Shaping a minibinder against a conserved archaeal protein

The surface this binder covers is a stretch of beta sheet with a loop alongside it. It offers leucines, valines and tyrosines for nonpolar packing, together with charged arginine, lysine and glutamate side chains. The target is known simply as a conserved archaeal protein from Sulfolobus acidocaldarius, and the binder is a helical miniprotein of 82 residues.

Target sequence: MTSDLKLLYEGKHICPVCSNNSMWIRQYSYEAPKAGVLLLMVFECESCGYRIRDVKPFEEGKPIKIILKVENEEDLRSILYRSPYANVIIPELGVEALSKEAYQGVITTVEGLLEILLDNMGELCENNGCQDIEKAKKGELPFTLIIEDQSGLSYVESKKASVTQL

Starting binder: MTIEEIVEEARKELGDYLTEKDYKNLENALKILRKKDPELYEELMEEIEEALKEIKEENSGESVLSAIGNTAIAIMIAREQQ

Predicted starting complex, target first:
């Protein structure tokens, strides 16, 4: 009689708004009688109260591809959640950041993601790729953000983002 | 709209997309949230009301999905606050 609700992921992350390690990422599947399976996203920071809630169709274990064309400051401020299983690809910048076994994911802005990429490349930042990432972070170089996620749990909070189930 | 009015409108527009237990759970969840998290309560009431209005005006699959999803979110969050 009761519809089926299942916790898929629960993790605590650094909040993209207040920077406290108190941002809970919770994702559930919910099977509705005639609507199929839905992904419920309930993200909340316990420190500052920042919240994201969304619902979308879901097939557990089905890969997704998210594409966002980042052209301006507003796009750079878009919030995203990169799941532990997601690869990040930015062709214009020569970036391919693969998920790794111990990766726990992140919730951040597009600009924050670029900063994380720069930090990871620190000692290896010996080519024009790092200079282009710096320009992109400042809004001086448009780029295409691609997230490929085998789990289907990644999310980009932007009306410009396209999502394809594979 | 009141909680009772929202739940009755949801029954009307969603029908057997949800079970009767789901509608009762929604009512209870909204009552819990109104007391324990009034800001979230107002947000969910508004989102559910808007989705139901869009179903009535456009009868779109996205509006049905939104109404069902926000109902499920309300139920789940209320359970976590108990």
């Amino acid at each position: 009689m009761t519809s089926d609700l299942k916790l898929l992921y629960e993790g605590k992350h650094i909040c993209p708004v207040c920077s406290n390690n108190s941002m809970w990422i919770r994702q559930y599947s919910y099977e509705a009688p005639k609507a199929g399976v839905l992904l419920l996203m309930v993200f909340e920071c316990e420190s500052c109260g920042y919240r994201i809630r969304d619902v979308k169709p879901f097939e557990e274990g089905k890969p997704i591809k998210i594409i966002l064309k980042v052209e301006n400051e507003e796009d750079l401020r878009s919030i995203l959640y990169r799941s532990p299983y997601a690869n990040v690809i930015i062709p214009e910048l020569g970036v391919e950041a693969l998920s790794k076994e111990a990766y726990q994911g992140v919730i951040t802005t597009v600009e924050g993601l670029l900063e994380i990429l720069l930090d990871n490349m620190g000692e290896l930042c010996e080519n024009n790729g790092c200079q282009d990432i710096e320009k992109a972070k400042k809004g001086e170089l448009p780029f295409t953000l691609i997230i490929e996620d085998q789990s289907g749990l990644s999310y980009v909070e932007s009306k410009k983002a396209s999502v394809t189930q594979l | 709209m009141t909680i009772e009015e929202i739940v009755e409108e949801a029954r009307k527009e969603l029908g057997d997309y949800l079970t009767e237990k789901d509608y009762k759970n929604l009512e209870n969840a909204l009552k819990i949230l109104r007391k324990k998290d009034p800001e979230l309560y107002e947000e969910l009431m508004e989102e559910i009301e808007e989705a139901l209005k869009e179903i009535k005006e456009e009868n779109s699959g996205e509006s049905v999905l939104s109404a069902i999803g926000n109902t499920a979110i309300a139920i789940m969050i209320a359970r976590e606050q108990q």

At the outset, the binder's fourth helix lies across the sheet, its third helix meets target Arg53, and a loop reaches target Lys34. Nothing here is measured in an experiment: structures and binding effects alike are computed predictions. Each round makes one or two swaps in the parent, the best design so far.

Round 1 makes two swaps on the fourth helix, Leu65→Arg and Met76→Ile. Leu65 rests against target Leu38 and Pro57, and Met76 against target Leu5, Tyr28 and Val42. Predicted affinity increases greatly, and this design becomes the parent. Arg65 keeps the same partners, while Ile76 holds Leu5 and Tyr28. Arginine's long carbon stem may stand in for leucine, and isoleucine may fit with less flexibility to lose than methionine, but the credit cannot be divided between them.

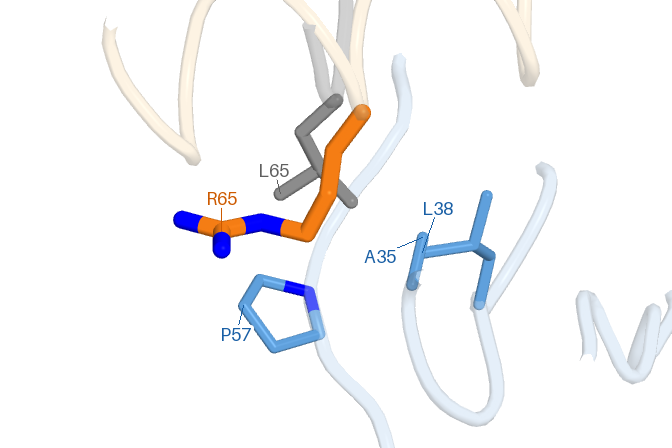
Leu65→Arg beside target Ala35, Leu38 and Pro57, with the old side chain gray, the new one orange and target residues blue. In every panel, a dashed line is a polar contact in that particular model; only those that persist from model to model count as bonds in the text.

Round 2 combines Glu47→Gly and Arg65→Asn. Glu47, on the third helix, forms a salt bridge with target Arg53, and Arg65 lies on target Leu38 and Pro57. The result is a poorer predicted binder. Glycine loses the bridge, and the shorter asparagine reaches only Leu38. Either loss could matter, as could glycine's tendency to loosen a helix.

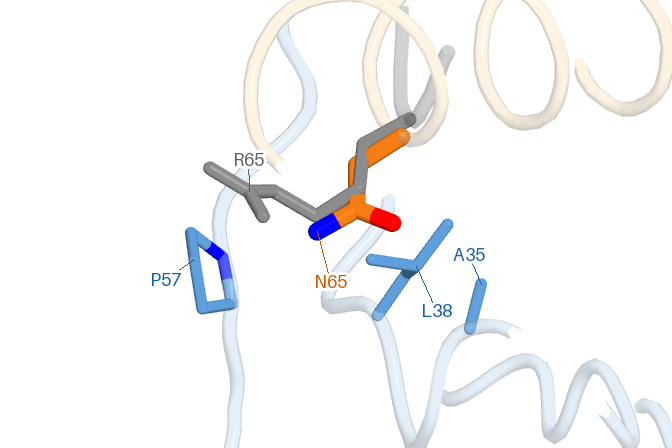
Arg65→Asn with target Ala35, Leu38 and Pro57.

In round 3 the swaps are Ile76→Asp and Gln81→Asn. Ile76 sits against target Leu5 and Tyr28, while Gln81, at the end of the same helix, has no lasting contact. Predicted affinity decreases sharply. Asp76 retains only Leu5, Asn81 stays out of the interface, and the binder's Glu47 loses its salt bridge. The likelier culprit is aspartate, whose charge is costly to place against a nonpolar patch.

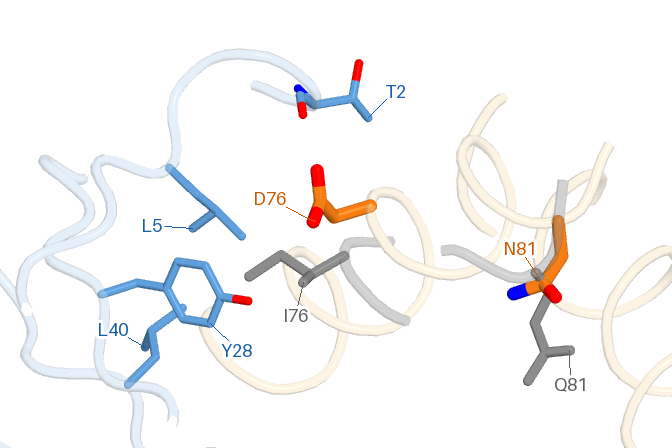
Ile76→Asp and Gln81→Asn, shown with target Thr2, Leu5, Tyr28 and Leu40.

Round 4 tries Asp22→Asn with Ile68→Gln. Asp22, on the second helix, touches target Met1, and Ile68, on the fourth, nestles against target Tyr30 and Leu38. This is a far poorer predicted binder. It cannot be placed reliably on the target, so its contacts are unknown. A polar amide probably suits the site of Ile68 badly, though the other swap may contribute.

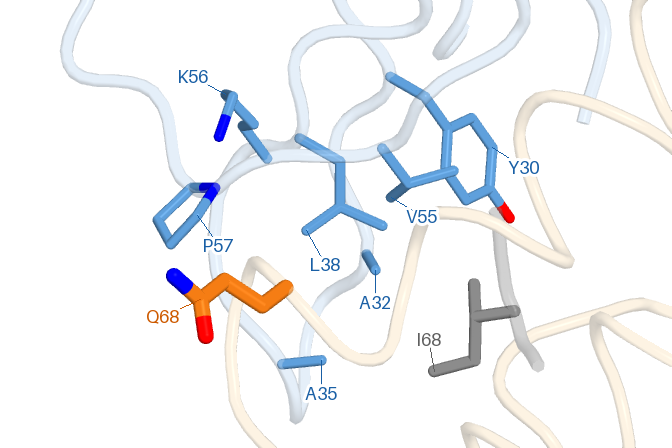
Ile68→Gln laid onto the parent's pose, among target residues including Tyr30, Ala32 and Leu38.

Round 5 makes a single swap, Asp22→Leu, replacing the side chain that touches target Met1. There is a large decrease in predicted affinity. Leu22 leans on target Tyr30 instead, and the binder's Ile68 and Ile73 pick up contacts too. These gains do not explain the result; perhaps the binder depends on a small, charged side chain here.

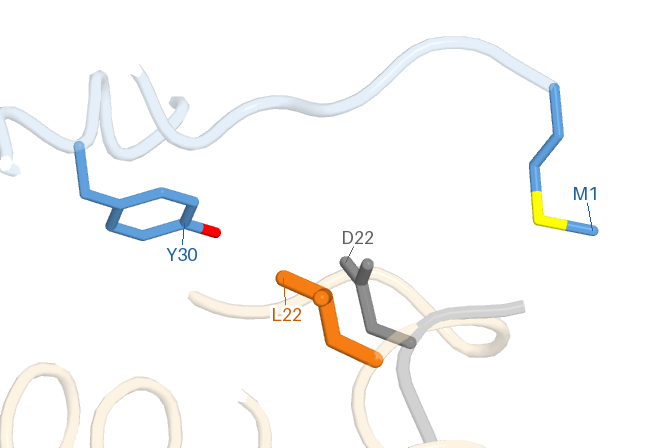
Asp22→Leu with target Met1 and Tyr30.

Round 6 pairs Asp16→Phe with Ile76→Gly. Asp16, in the binder's loop, makes a salt bridge with target Lys34, and Ile76 covers target Leu5 and Tyr28. Predicted affinity decreases steeply. Phe16 still lies against Lys34 but cannot pair with its charge, and Gly76 only grazes Leu5. Losing both a charge pair and nonpolar packing plausibly accounts for the drop.

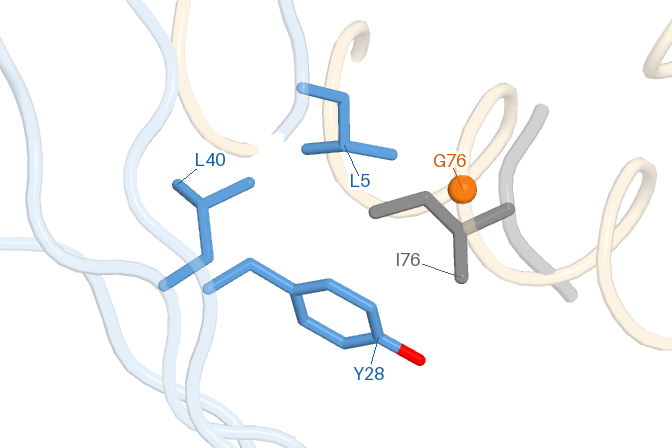
Ile76→Gly with target Leu5, Tyr28 and Leu40.

Round 7 brings Glu47→Met and Ile68→Asp. In the parent, Glu47 pairs with target Arg53 and Ile68 contacts target Tyr30 and Leu38. The variant is a much poorer predicted binder, and no dependable bound arrangement emerges. Together with round 4, this suggests that position 68 needs a nonpolar side chain, although neither round changes it alone.

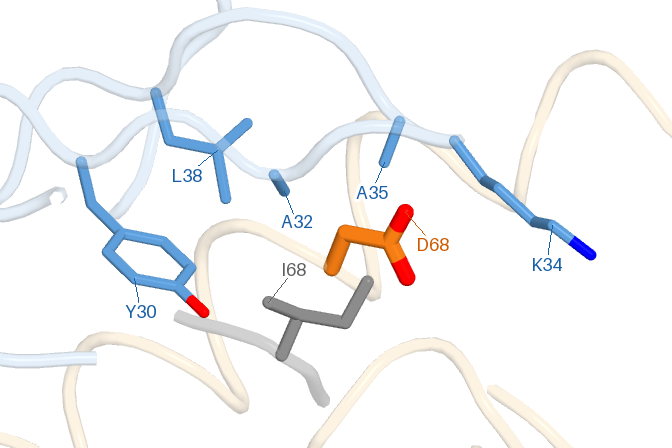
Ile68→Asp laid onto the parent's pose, near target Tyr30, Ala32, Lys34, Ala35 and Leu38.

Round 8 tests Tyr17→Gln and Gly69→Val. Tyr17, in the loop, rests on target Lys34 and Ala35, while Gly69, on the fourth helix, skims target Leu38, Leu40 and Val55. Predicted affinity decreases greatly, and the modelled complex is too uncertain to read. Valine may be too bulky where the helix passes close to the sheet, and removing the tyrosine ring may also cost packing.

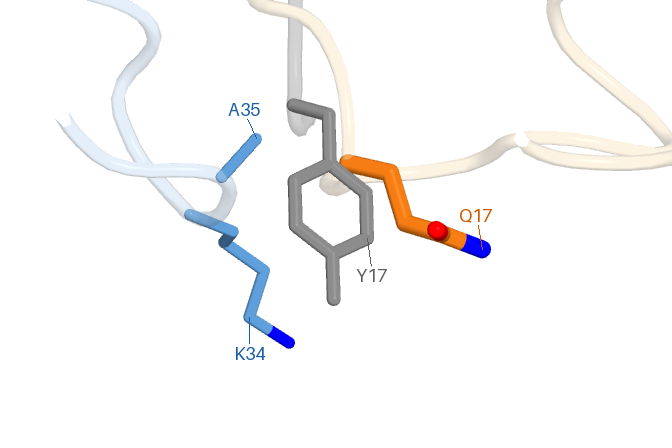
Tyr17→Gln with target Lys34 and Ala35.

Round 9 changes only Arg65→Met, at the position lying over target Leu38 and Pro57. Predicted affinity decreases. Methionine keeps both partners and adds target Lys56, so lost contacts are not the explanation. Arginine may do better because it combines a stem that packs with a charged tip that is comfortable in water.

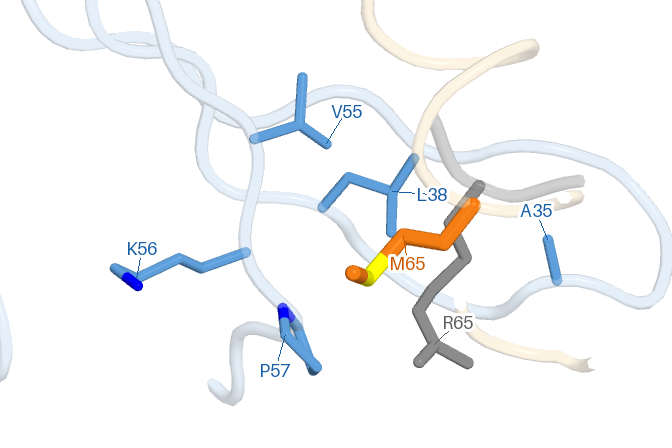
Arg65→Met with target Ala35, Leu38, Val55, Lys56 and Pro57.

Round 10 introduces Glu43→Gln and Ala72→Ser. Glu43, on the third helix, forms salt bridges with target Arg51 and Arg53, and Ala72, on the fourth, brushes target Leu40. The pair makes a far poorer predicted binder. Gln43 manages only a hydrogen bond to Arg53, and Ser72 lightly touches target Tyr30 and Leu40. Shape changes little, so the likely costs are the missing charge, a hydroxyl in nonpolar surroundings, or both.

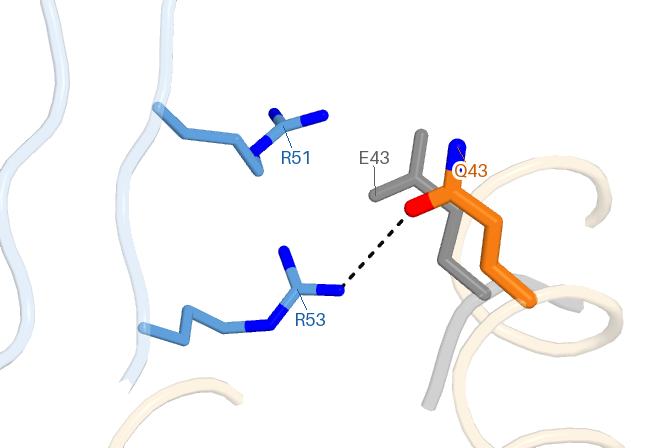
Glu43→Gln with target Arg51 and Arg53.

In round 11, Asp16→Ser comes with Glu80→Pro. Asp16 pairs with target Lys34, and Glu80, late in the fourth helix, hydrogen-bonds to target Tyr28. The outcome is a decrease in predicted affinity. Ser16 trades the salt bridge for a hydrogen bond, and Pro80 makes no stable contact. The lost charge pair may be responsible, and proline may also disturb the end of the helix.

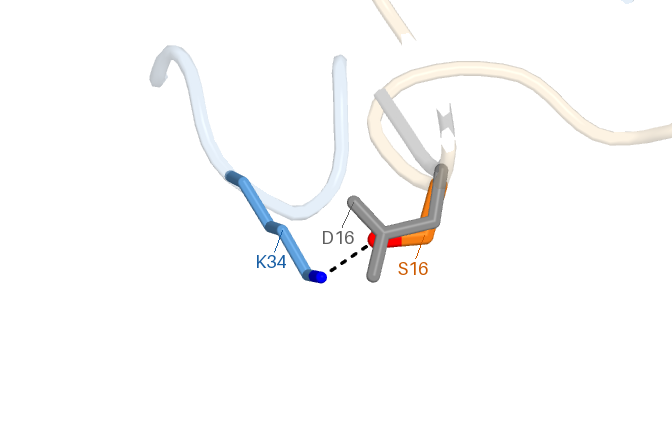
Asp16→Ser beside target Lys34.

Round 12 combines Tyr17→Leu and Leu44→Arg. Tyr17 touches target Lys34 and Ala35, and Leu44, on the third helix, lies against target Arg53. Predicted affinity decreases by a wide margin. Leu17 keeps only Lys34, Arg44 finds no steady partner, and the binder's Glu43 and Glu47 both lose their bridges to Arg53. The new arginine may repel the target's or compete for those glutamates.

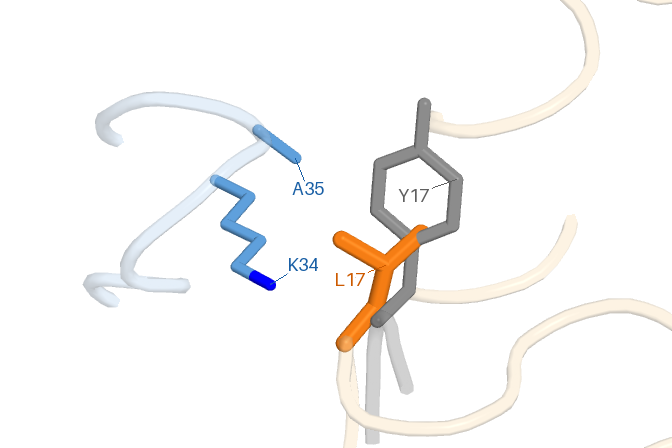
Tyr17→Leu with target Lys34 and Ala35.

Round 13 makes the swaps Leu40→Val and Ile76→Gly. The binder's own Leu40, on the third helix, contacts target Arg51, and Ile76 contacts target Leu5 and Tyr28. This design is a poorer predicted binder. Both smaller residues now only just reach those partners, which suggests looser packing. The decrease is milder than in round 6, which also has Gly76, so the accompanying swaps appear to matter.

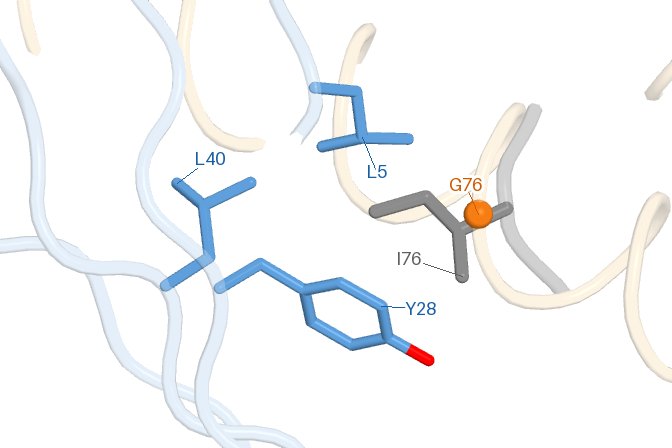
Ile76→Gly, shown against target Leu5, Tyr28 and Leu40.

Round 14 tries Leu40→Lys alone, replacing the binder leucine that lies against target Arg51. Predicted affinity increases, and the variant becomes the parent. Lys40 forms a salt bridge with target Glu44, while the binder's Glu47 gains one with target Arg51 and its Ile77 meets target Arg53. Lysine probably helps by offering Glu44 an opposite charge, which neither leucine nor valine can do.

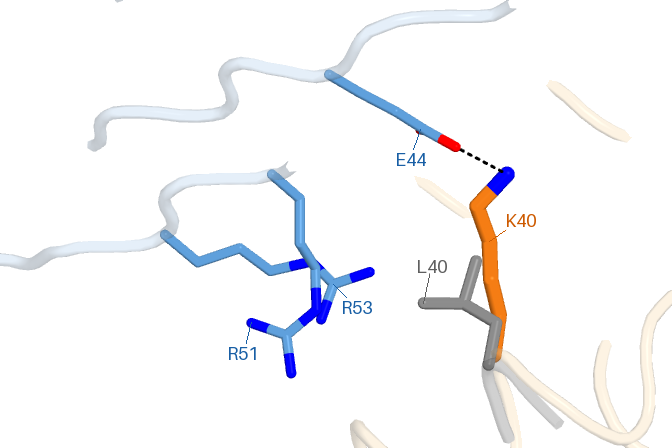
Leu40→Lys with target Glu44, Arg51 and Arg53.

Round 15 makes Asn70→Ala and Glu80→Leu, both on the fourth helix. In this parent, Asn70 grazes target Val55, and Glu80 has only glancing contact with target Arg26 and Tyr28. The result is a better predicted binder, and both swaps are kept. Ala70 has no persistent contact, Leu80 settles against Arg26, and packing shifts along the helix, with Ile76 now reaching target Leu40. Leucine may suit the arginine's carbon stem, and alanine favors a helix more than asparagine does, so either swap could be helping.

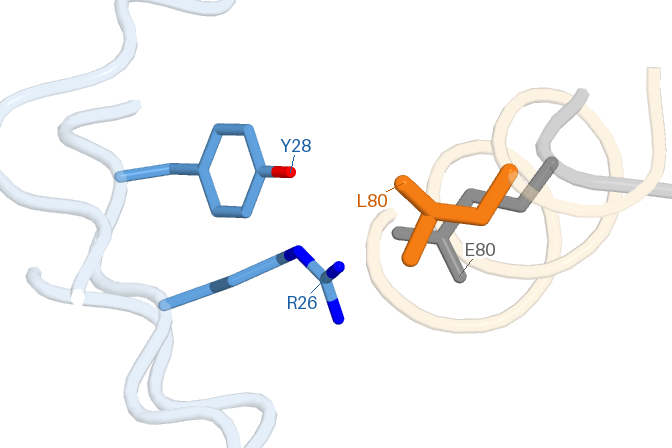
Glu80→Leu with target Arg26 and Tyr28.

That design is the best overall and a far better predicted binder than the start, with a confidently modelled interface. It carries Leu40→Lys, Leu65→Arg, Asn70→Ala, Met76→Ile and Glu80→Leu.

Final binder: MTIEEIVEEARKELGDYLTEKDYKNLENALKILRKKDPEKYEELMEEIEEALKEIKEENSGESVRSAIGATAIAIIIARLQQ

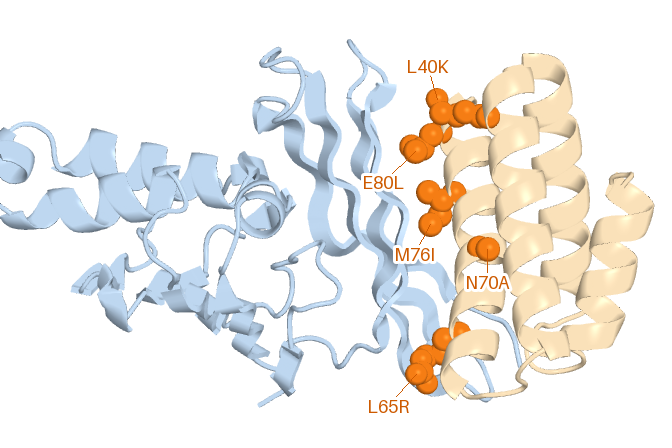
The final complex, with the target pale blue, the binder pale orange and the side chains that differ from the start as orange spheres.

For this target, the predictions favor a nonpolar helix face flanked by matched charges. On the binder's fourth helix, Ile68 covers target Tyr30, Ala32 and Leu38; Ile76 covers target Leu5, Tyr28, Leu40 and Val42; and Ile73 and Ile77 meet target Val42 and Arg53. Arginine is preferred to methionine at binder position 65, and Ala70 and Leu80 are favored as a pair. On the third helix, glutamates at 43 and 47 answer target Arg51 and Arg53, and lysine at 40 answers target Glu44. In the loop, an acid at 16 and an aromatic ring at 17 hold target Lys34.

The predictions disfavor leucine in place of the binder's Asp22, which ends up hydrogen-bonded to target Tyr30. The other cautions come from paired swaps and are less certain: avoid polar side chains at binder positions 68, 72 and 76, glycine at 76, extra bulk at 69, proline at 80, a positive charge at 44, and the loss of the acids that face the target's lysine and arginines.